The surface covered by the binder was a mostly helical patch of a DUF1476 domain-containing protein, where aromatic and aliphatic side chains lay among charged ones, next to a short, highly charged loop. The binder was a 65-residue minibinder with three helices. Every structure and binding outcome described here was predicted by computer, and none was measured.

Target sequence: MVGFHKASKTQEHKHKVQEDLEFKAVARRNKLAGLWAAELLGLIGHAAMDYAKSVVHADFEEKGDEDVVRKLAQDLEGKADHQTIRQKLAEFLHIARKEVHEENKS

Starting binder sequence: NKEDRRVASKLFSIISNMPPKDAREFLERLREIAETFPENSEDRKRLEYIVRRLEFFLEVFEEDQ

Backbone model:
């Protein structure tokens, strides 16, 4: 019974680590998307970083990506359309997952 | 769940207005409070989840750690 309990605790830890990696990947994706959008808006330095934080904040409020897509589409009106924004978000998520995975292997 | 997202969003606003060192100390104190709850309680799990998400925000935006 002791060995079984230890194995169960180990599996619960692995599930929490997997959830953490995905949350970190999504946060990193939103930072990358925010910085990309900030560049299109001509923001630099602290202003670009503050904008990126606002994109991360938007994702905290609702399930899914629709709040992020809507914010970016509104802010980037005339600079990028919804299709481009969704493509960038998918690209950044792929990059973010790779980066987070590589950090976990270290 | 939706209520946990609302709490996390409000705490996000609070810590994003702090210097990074103060925000990390604030989150450390929240983690210490969570540890005073019974190991299997929902209140502990809920607070630990929120603190963990906010720690990842700090990691993503911190220049030096």

On the binder's first helix, Ala8 touched target Phe60, Ser9 hydrogen-bonded to target His57, and Phe12 lay against target Val56, His57 and Phe60. The third helix ran from Tyr49, on target Phe23, to Phe61, which sat among target Lys31, Met49, Ala52, Lys53 and Val56. Each variant was built on the best design so far, called the working design, and every change was made in the binder.

The first variant combined Arg5→Glu, Glu59→Val and Phe61→Gln, and was predicted to be strongly deleterious. Arg5 had rested against target Lys63, Glu59 had formed a salt bridge with target Lys24, and Phe61 had filled the patch around target Met49. No reliable pose emerged, so the new contacts were unknown. Losing both an ion pair and a large nonpolar ring was a plausible cause, but the changes could not be separated.

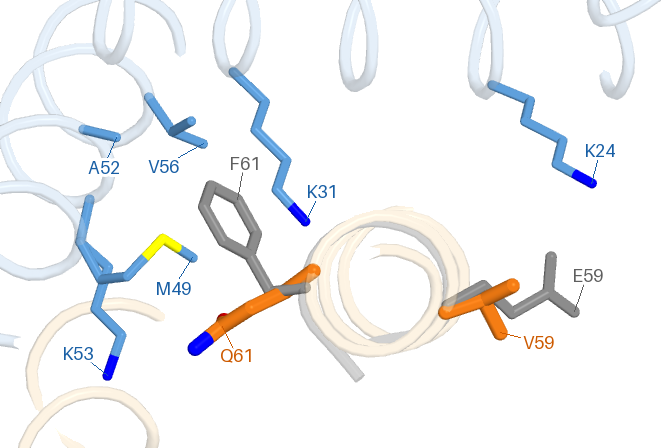
Phe61→Gln and Glu59→Val near target Lys24, Lys31, Met49 and Val56, with old side chains in gray, new ones in orange and target residues in blue. Dashes in these pictures mark polar contacts in a single prediction; a bond that most other predictions lack is treated as absent in the text.

Lys45→Phe, on the third helix, was predicted to be neutral. Neither side chain kept a contact with the target, so the added ring apparently had nothing to bury itself against. The starting sequence remained the working design.

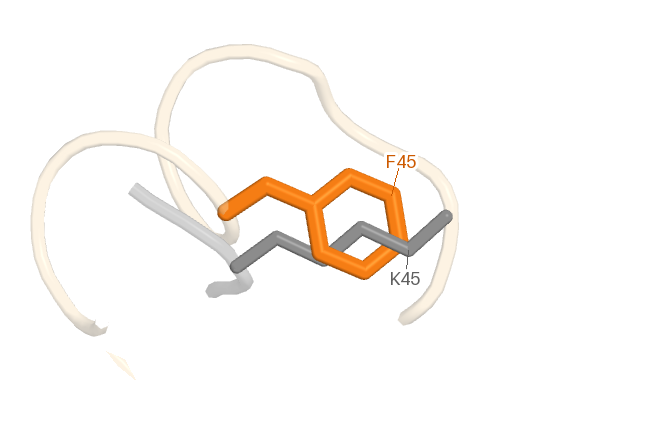
Lys45→Phe, with no target residue close enough to draw.

For Glu48→Asp the prediction was also neutral. The change shortened a third-helix side chain and kept its charge, and neither form engaged the target. Contacts appeared elsewhere, including a salt bridge from binder Arg53 to target Asp59, but they brought no clear gain and the change was not kept.

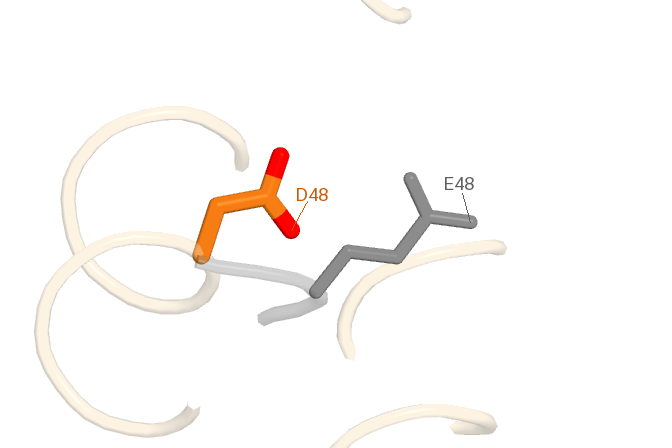
Glu48→Asp, with no target residue within drawing range.

Glu39→Tyr, in a binder loop, came out neutral in the prediction. The tyrosine found no lasting partner on the target, just as the glutamate had found none. Binder Glu59 came to rest against target Lys24, to no evident effect, and the working design stood.

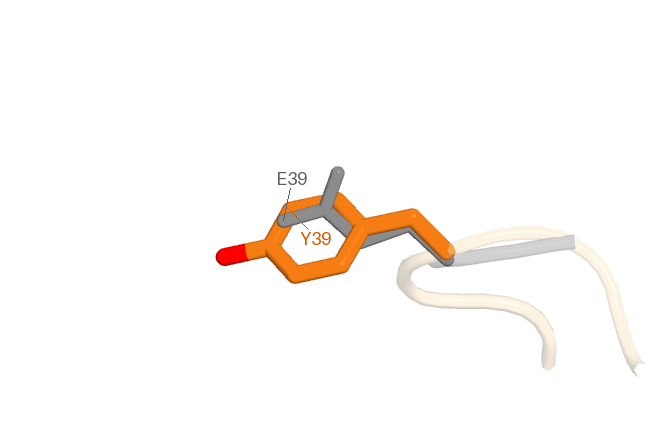
Glu39→Tyr, with the old binder laid onto the new pose and no target residue near enough to show.

Ala8→Gly, on the first helix, was predicted to be strongly beneficial. The alanine methyl group had pressed on target Phe60, whereas glycine only grazed the ring. Elsewhere, binder Lys2 reached target Glu62, and binder Arg53 gained a salt bridge to target Asp59 and a hydrogen bond to its backbone. Glycine usually destabilizes a helix, so removing the methyl may have repaid that cost by letting the binder settle better around the ring. Gly8 entered the working design.

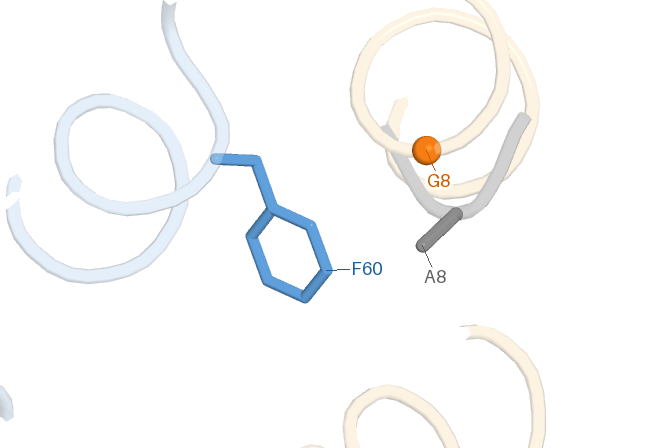
Ala8→Gly beside target Phe60.

Pairing Ser9→Val with Phe57→Met gave a strongly deleterious prediction. In the working design, Ser9 hydrogen-bonded to target His57 and Glu61, while Phe57 on the third helix lay against target Lys53 and Val56. The variant could not be placed on the target with confidence. Valine has no hydroxyl and methionine no rigid ring, and either loss could have mattered.

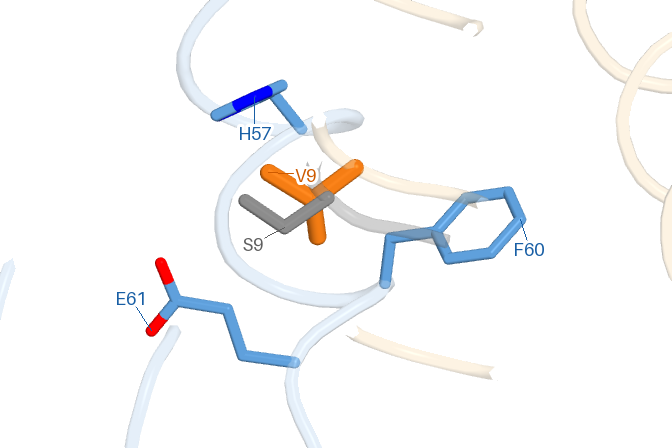
Ser9→Val with target His57, Phe60 and Glu61.

Ser9→Phe and Glu63→Gln together were predicted to be strongly deleterious. Phe9 leaned on target His57 and Glu61 and kept the backbone hydrogen bond to the histidine, but the serine's side-chain bonds were gone. At the end of the third helix, Glu63 had paired with target Lys24 and Arg28, despite the nearby like charge of target Glu103. Glutamine removed that possible repulsion along with the salt bridges. Both sites had therefore given up polar interactions, and neither could be blamed alone.

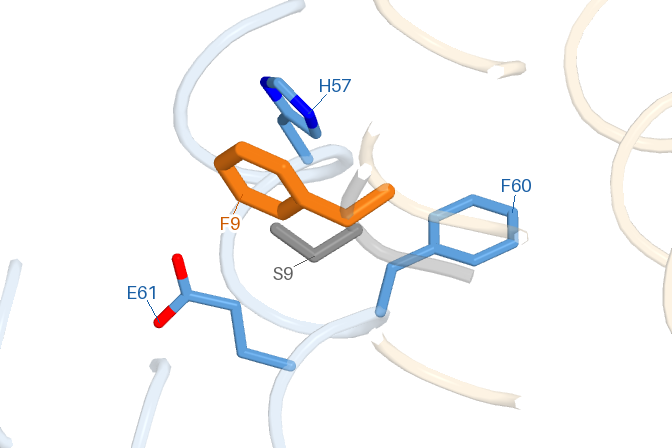
Ser9→Phe with target His57, Phe60 and Glu61.

A variant carrying Lys21→Glu, Glu48→Asp and Tyr49→Arg was predicted to be deleterious. Tyr49 had lain on target Phe23, and the arginine found no steady partner here. Binder positions 21, on the second helix, and 48 stayed out of contact. Binder Arg5 and Arg53 also lost hydrogen bonds to the target backbone, suggesting a wider loosening that could not be traced to one change.

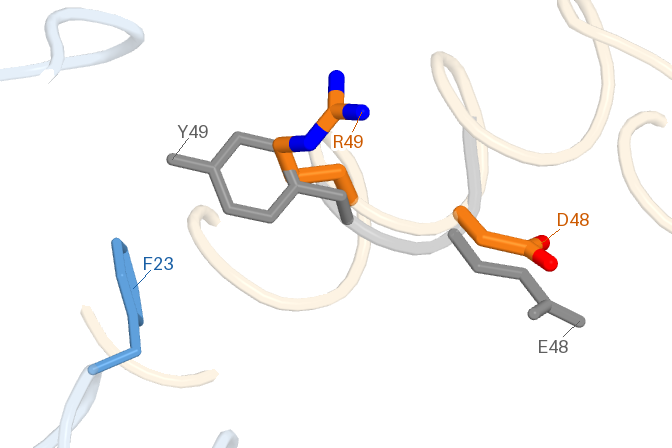
Tyr49→Arg and Glu48→Asp, shown with target Phe23.

Asp64→Trp, in the binder's tail, was strongly deleterious by prediction. The aspartate had formed a salt bridge with target Lys31. Tryptophan instead spread over target Lys31, Met49, Ala52 and Lys53, while binder Phe61 lost target Met49 and Ala52, and binder Phe57 lost target Lys53. The indole seemed to compete for surface that the binder already covered, at the price of an ion pair.

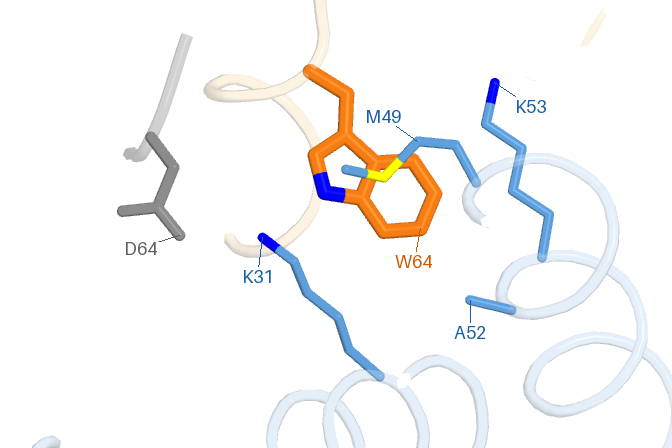
Asp64→Trp with target Lys31, Met49, Ala52 and Lys53, the old binder laid onto the new pose.

Ser9→Leu on its own was predicted to be strongly deleterious. Leucine touched target His57 but made none of the serine's hydrogen bonds, and binder Lys2 and Arg5 lost contacts with target Glu62. This variant isolated position 9 and agreed with those carrying valine and phenylalanine: the site appeared to suit a small hydrogen-bonding group better than a hydrophobic one.

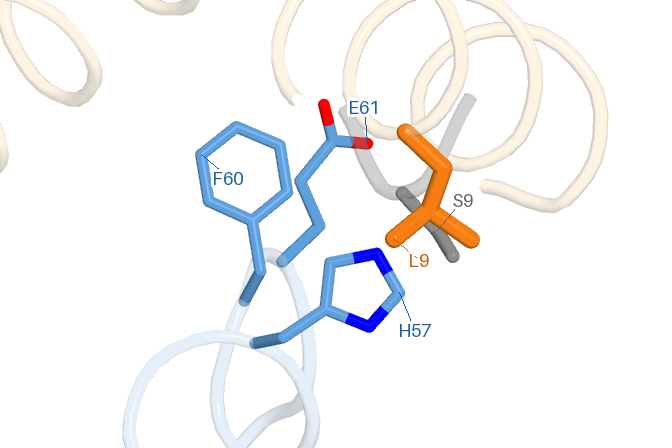
Ser9→Leu with target His57, Phe60 and Glu61.

With Phe12→Leu and Glu59→Arg, the predicted effect was strongly deleterious. Phe12 had spanned target Val56, His57 and Phe60, and Glu59 had paired with target Lys24. Leucine offers less surface, and arginine would bring a positive charge toward the lysine. Both explanations remained conjecture, because the variant had no dependable pose.

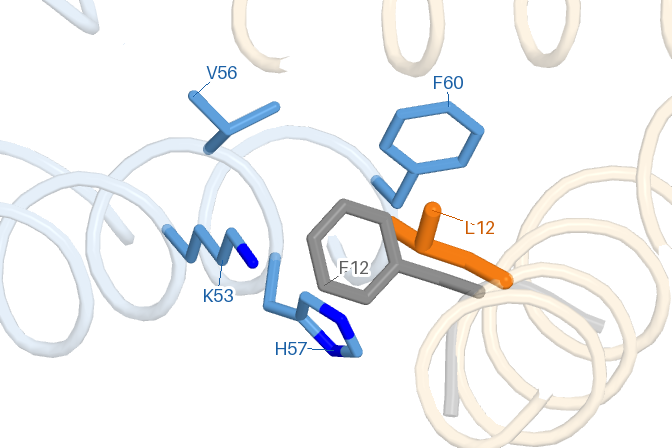
Phe12→Leu with target Lys53, Val56, His57 and Phe60.

Arg46→Glu with Tyr49→Arg, both on the third helix, was predicted to be beneficial. This time Arg49 kept the contact with target Phe23 and added a salt bridge to target Glu19. Binder Arg52 also paired with that glutamate, binder Arg53 met target Phe23, and binder Ser13 hydrogen-bonded to target His57. Position 46 had no steady target contact in either form. Since Arg49 had fared differently in other company, an acid one turn away may have helped to orient it, although no variant tested that alone. Both changes joined Gly8 in the working design.

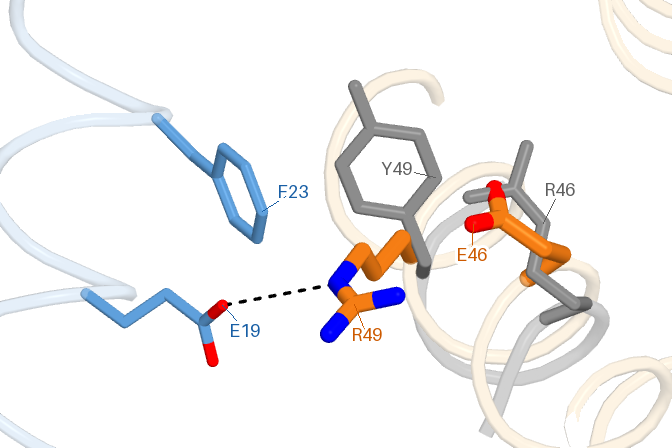
Tyr49→Arg and Arg46→Glu, shown with target Glu19 and Phe23.

The combination of Asn1→Ser, Arg29→Glu and Phe61→Met was predicted to be strongly deleterious. Binder positions 1, at the chain's start, and 29, on the second helix, lay away from the interface. Met61 held target Lys31, Met49 and Lys53 but lacked the ring's contacts with target Ala52 and Val56. Farther along the interface, binder Arg49 left target Phe23 and binder Arg52 lost its bridge to target Glu19.

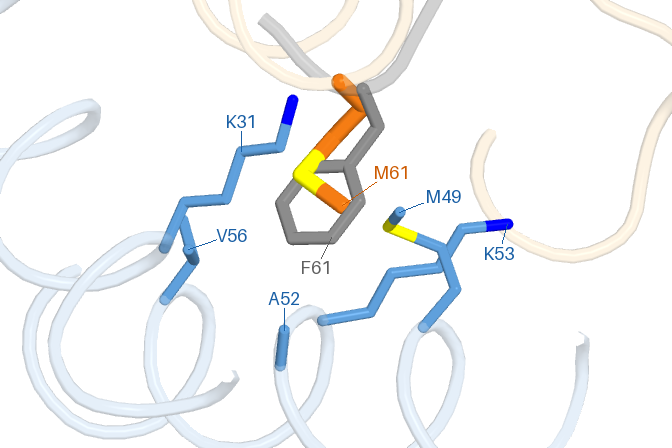
Phe61→Met among target Lys31, Met49, Ala52, Lys53 and Val56.

Arg29→Glu and Phe61→Met, with binder Asn1 left in place, again gave a strongly deleterious prediction. Binder residues 61, 49 and 52 lost the same contacts as before, so the terminal change was not needed for the decline. Poorer filling at position 61 was one candidate cause, and an indirect effect of the charge reversal at position 29 was another.

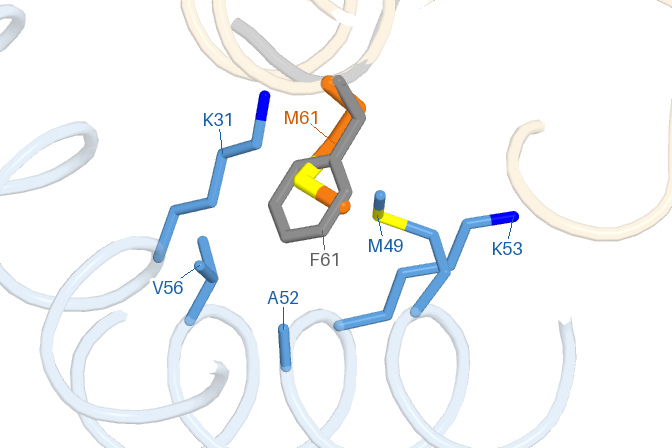
Phe61→Met with target Lys31, Met49, Ala52, Lys53 and Val56.

Phe57→Thr, Glu59→Asp and Phe61→Ile were jointly predicted to be strongly deleterious. Thr57 touched target Phe60 in place of target Lys53 and Val56, the shorter acid scarcely reached target Lys24, and Ile61 retained only target Lys53. The third helix thus lost much of its hold, and the β-branched threonine and isoleucine may also have made it less stable.

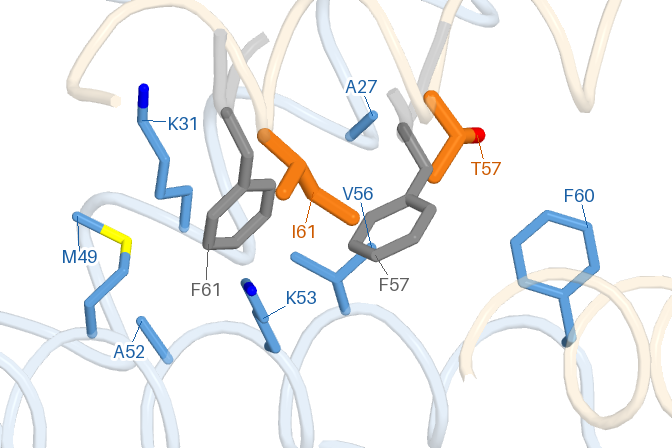
Phe61→Ile and Phe57→Thr with target residues including Lys31, Lys53, Val56 and Phe60.

For Gly8→Ser, Arg49→Lys and Phe61→Met, the prediction was strongly deleterious. Ser8 made no steady contact, and binder Arg5 and Ser13 on the same helix lost hydrogen bonds to the target. Lys49 kept the positive charge but only brushed target Glu19 and no longer lay on target Phe23. Met61 gained a backbone hydrogen bond to target Lys31 but again missed target Ala52 and Val56. The losses were too scattered to assign to one change.

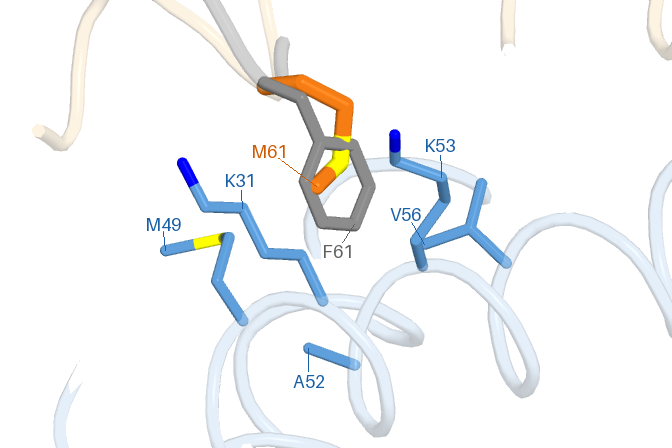
Phe61→Met beside target Lys31, Met49, Ala52, Lys53 and Val56.

Arg53→Gln, Phe57→Pro and Phe61→Ala made a variant predicted to be strongly deleterious. Arg53 had touched target Phe23 and Phe60 while pairing with target Asp59, and both binder phenylalanines had covered target Lys53 and Val56. No trustworthy pose was obtained. Besides the loss of charge and bulk, proline probably disturbed the third helix, since it cannot donate a backbone hydrogen bond.

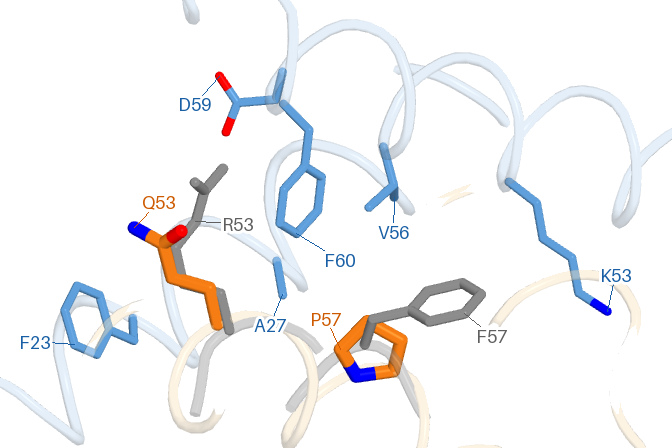
Arg53→Gln and Phe57→Pro, laid onto the earlier design's pose, with target residues including Phe23, Val56, Asp59 and Phe60.

Phe56→Ala, Phe57→Ala and Phe61→Met together were predicted to be beneficial. Ala56 stayed against target Phe23 and Lys24 but gave up target Asp20, and Ala57 met target Phe60 instead of target Lys53 and Val56. Met61 covered target Lys31, Met49 and Lys53 and, unlike in the earlier methionine variants, target Val56 too. Binder Arg52 gained contact with target Lys16, including a hydrogen bond to its backbone. Smaller, helix-favoring alanines may have let the helix sit closer and brought the methionine within reach, though no change earned the credit alone. All three were carried into the working design.

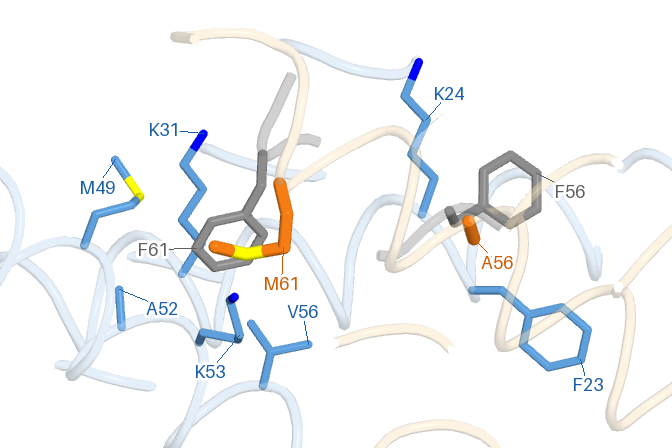
Phe61→Met and Phe56→Ala with target residues including Phe23, Lys24, Lys31, Met49 and Val56.

Glu48→Asp, Arg49→His and Glu59→Leu had a neutral predicted effect. Asp48 lost a marginal contact with target Lys16, His49 stayed on target Phe23 without the bridge to target Glu19, and Leu59 no longer engaged target Lys24. The contacts did not explain why these losses cost so little, and the changes were not kept.

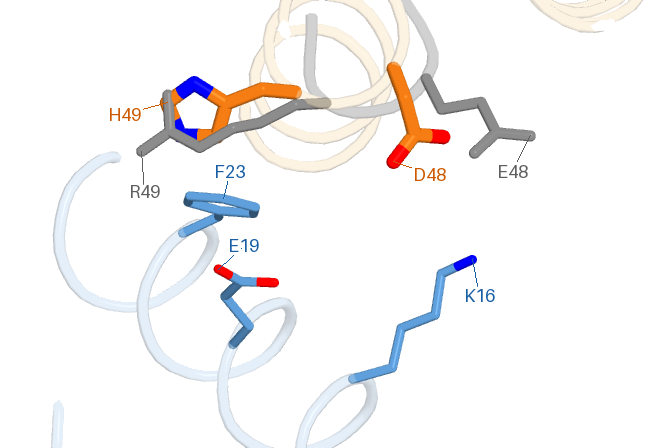
Arg49→His and Glu48→Asp with target Lys16, Glu19 and Phe23.

The best design overall carried Ala8→Gly, Arg46→Glu, Tyr49→Arg, Phe56→Ala, Phe57→Ala and Phe61→Met. Its interface was modelled with confidence, and its predicted binding was far better than that of the starting design.

Final binder sequence: NKEDRRVGSKLFSIISNMPPKDAREFLERLREIAETFPENSEDRKELERIVRRLEAALEVMEEDQ

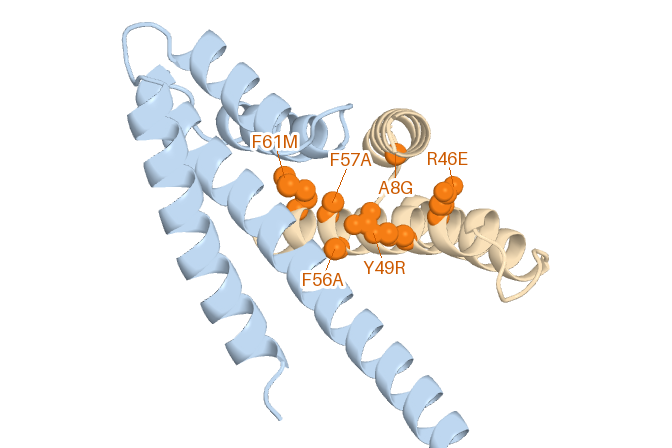
The whole final complex, with the target in pale blue, the binder in pale orange and side chains that differ from the start as orange spheres.

On the binder's first helix, the predictions favored glycine at position 8, next to target Phe60, and a small hydrogen-bonding serine at position 9, facing target His57 and Glu61. Single changes supported both preferences. Around them, the best design kept an aromatic Phe12 over target Val56, His57 and Phe60, and an Arg5 that hydrogen-bonded to the backbone of the target loop.

On the third helix, the favored design placed arginines at positions 49, 52 and 53, where their long side chains lay on target Phe23 and, between them, reached target Glu19, Asp20 and Asp59. Alanines at 56 and 57 were favored as a set with methionine at 61, which otherwise appeared only in deleterious variants. Binder Leu54 and Val60 supplied further nonpolar contact, and binder Glu63 and Asp64 paired with target Arg28 and Lys31. The salt bridges from binder positions 49 and 59 appeared dispensable in at least one combination.

The predictions argued against hydrophobic residues at binder position 9 and a bulky ring at 64. On weaker evidence from combined changes, they also disfavored shrinking Phe12, putting proline in the third helix, or giving position 61 a side chain that could not span the patch from target Met49 to Val56.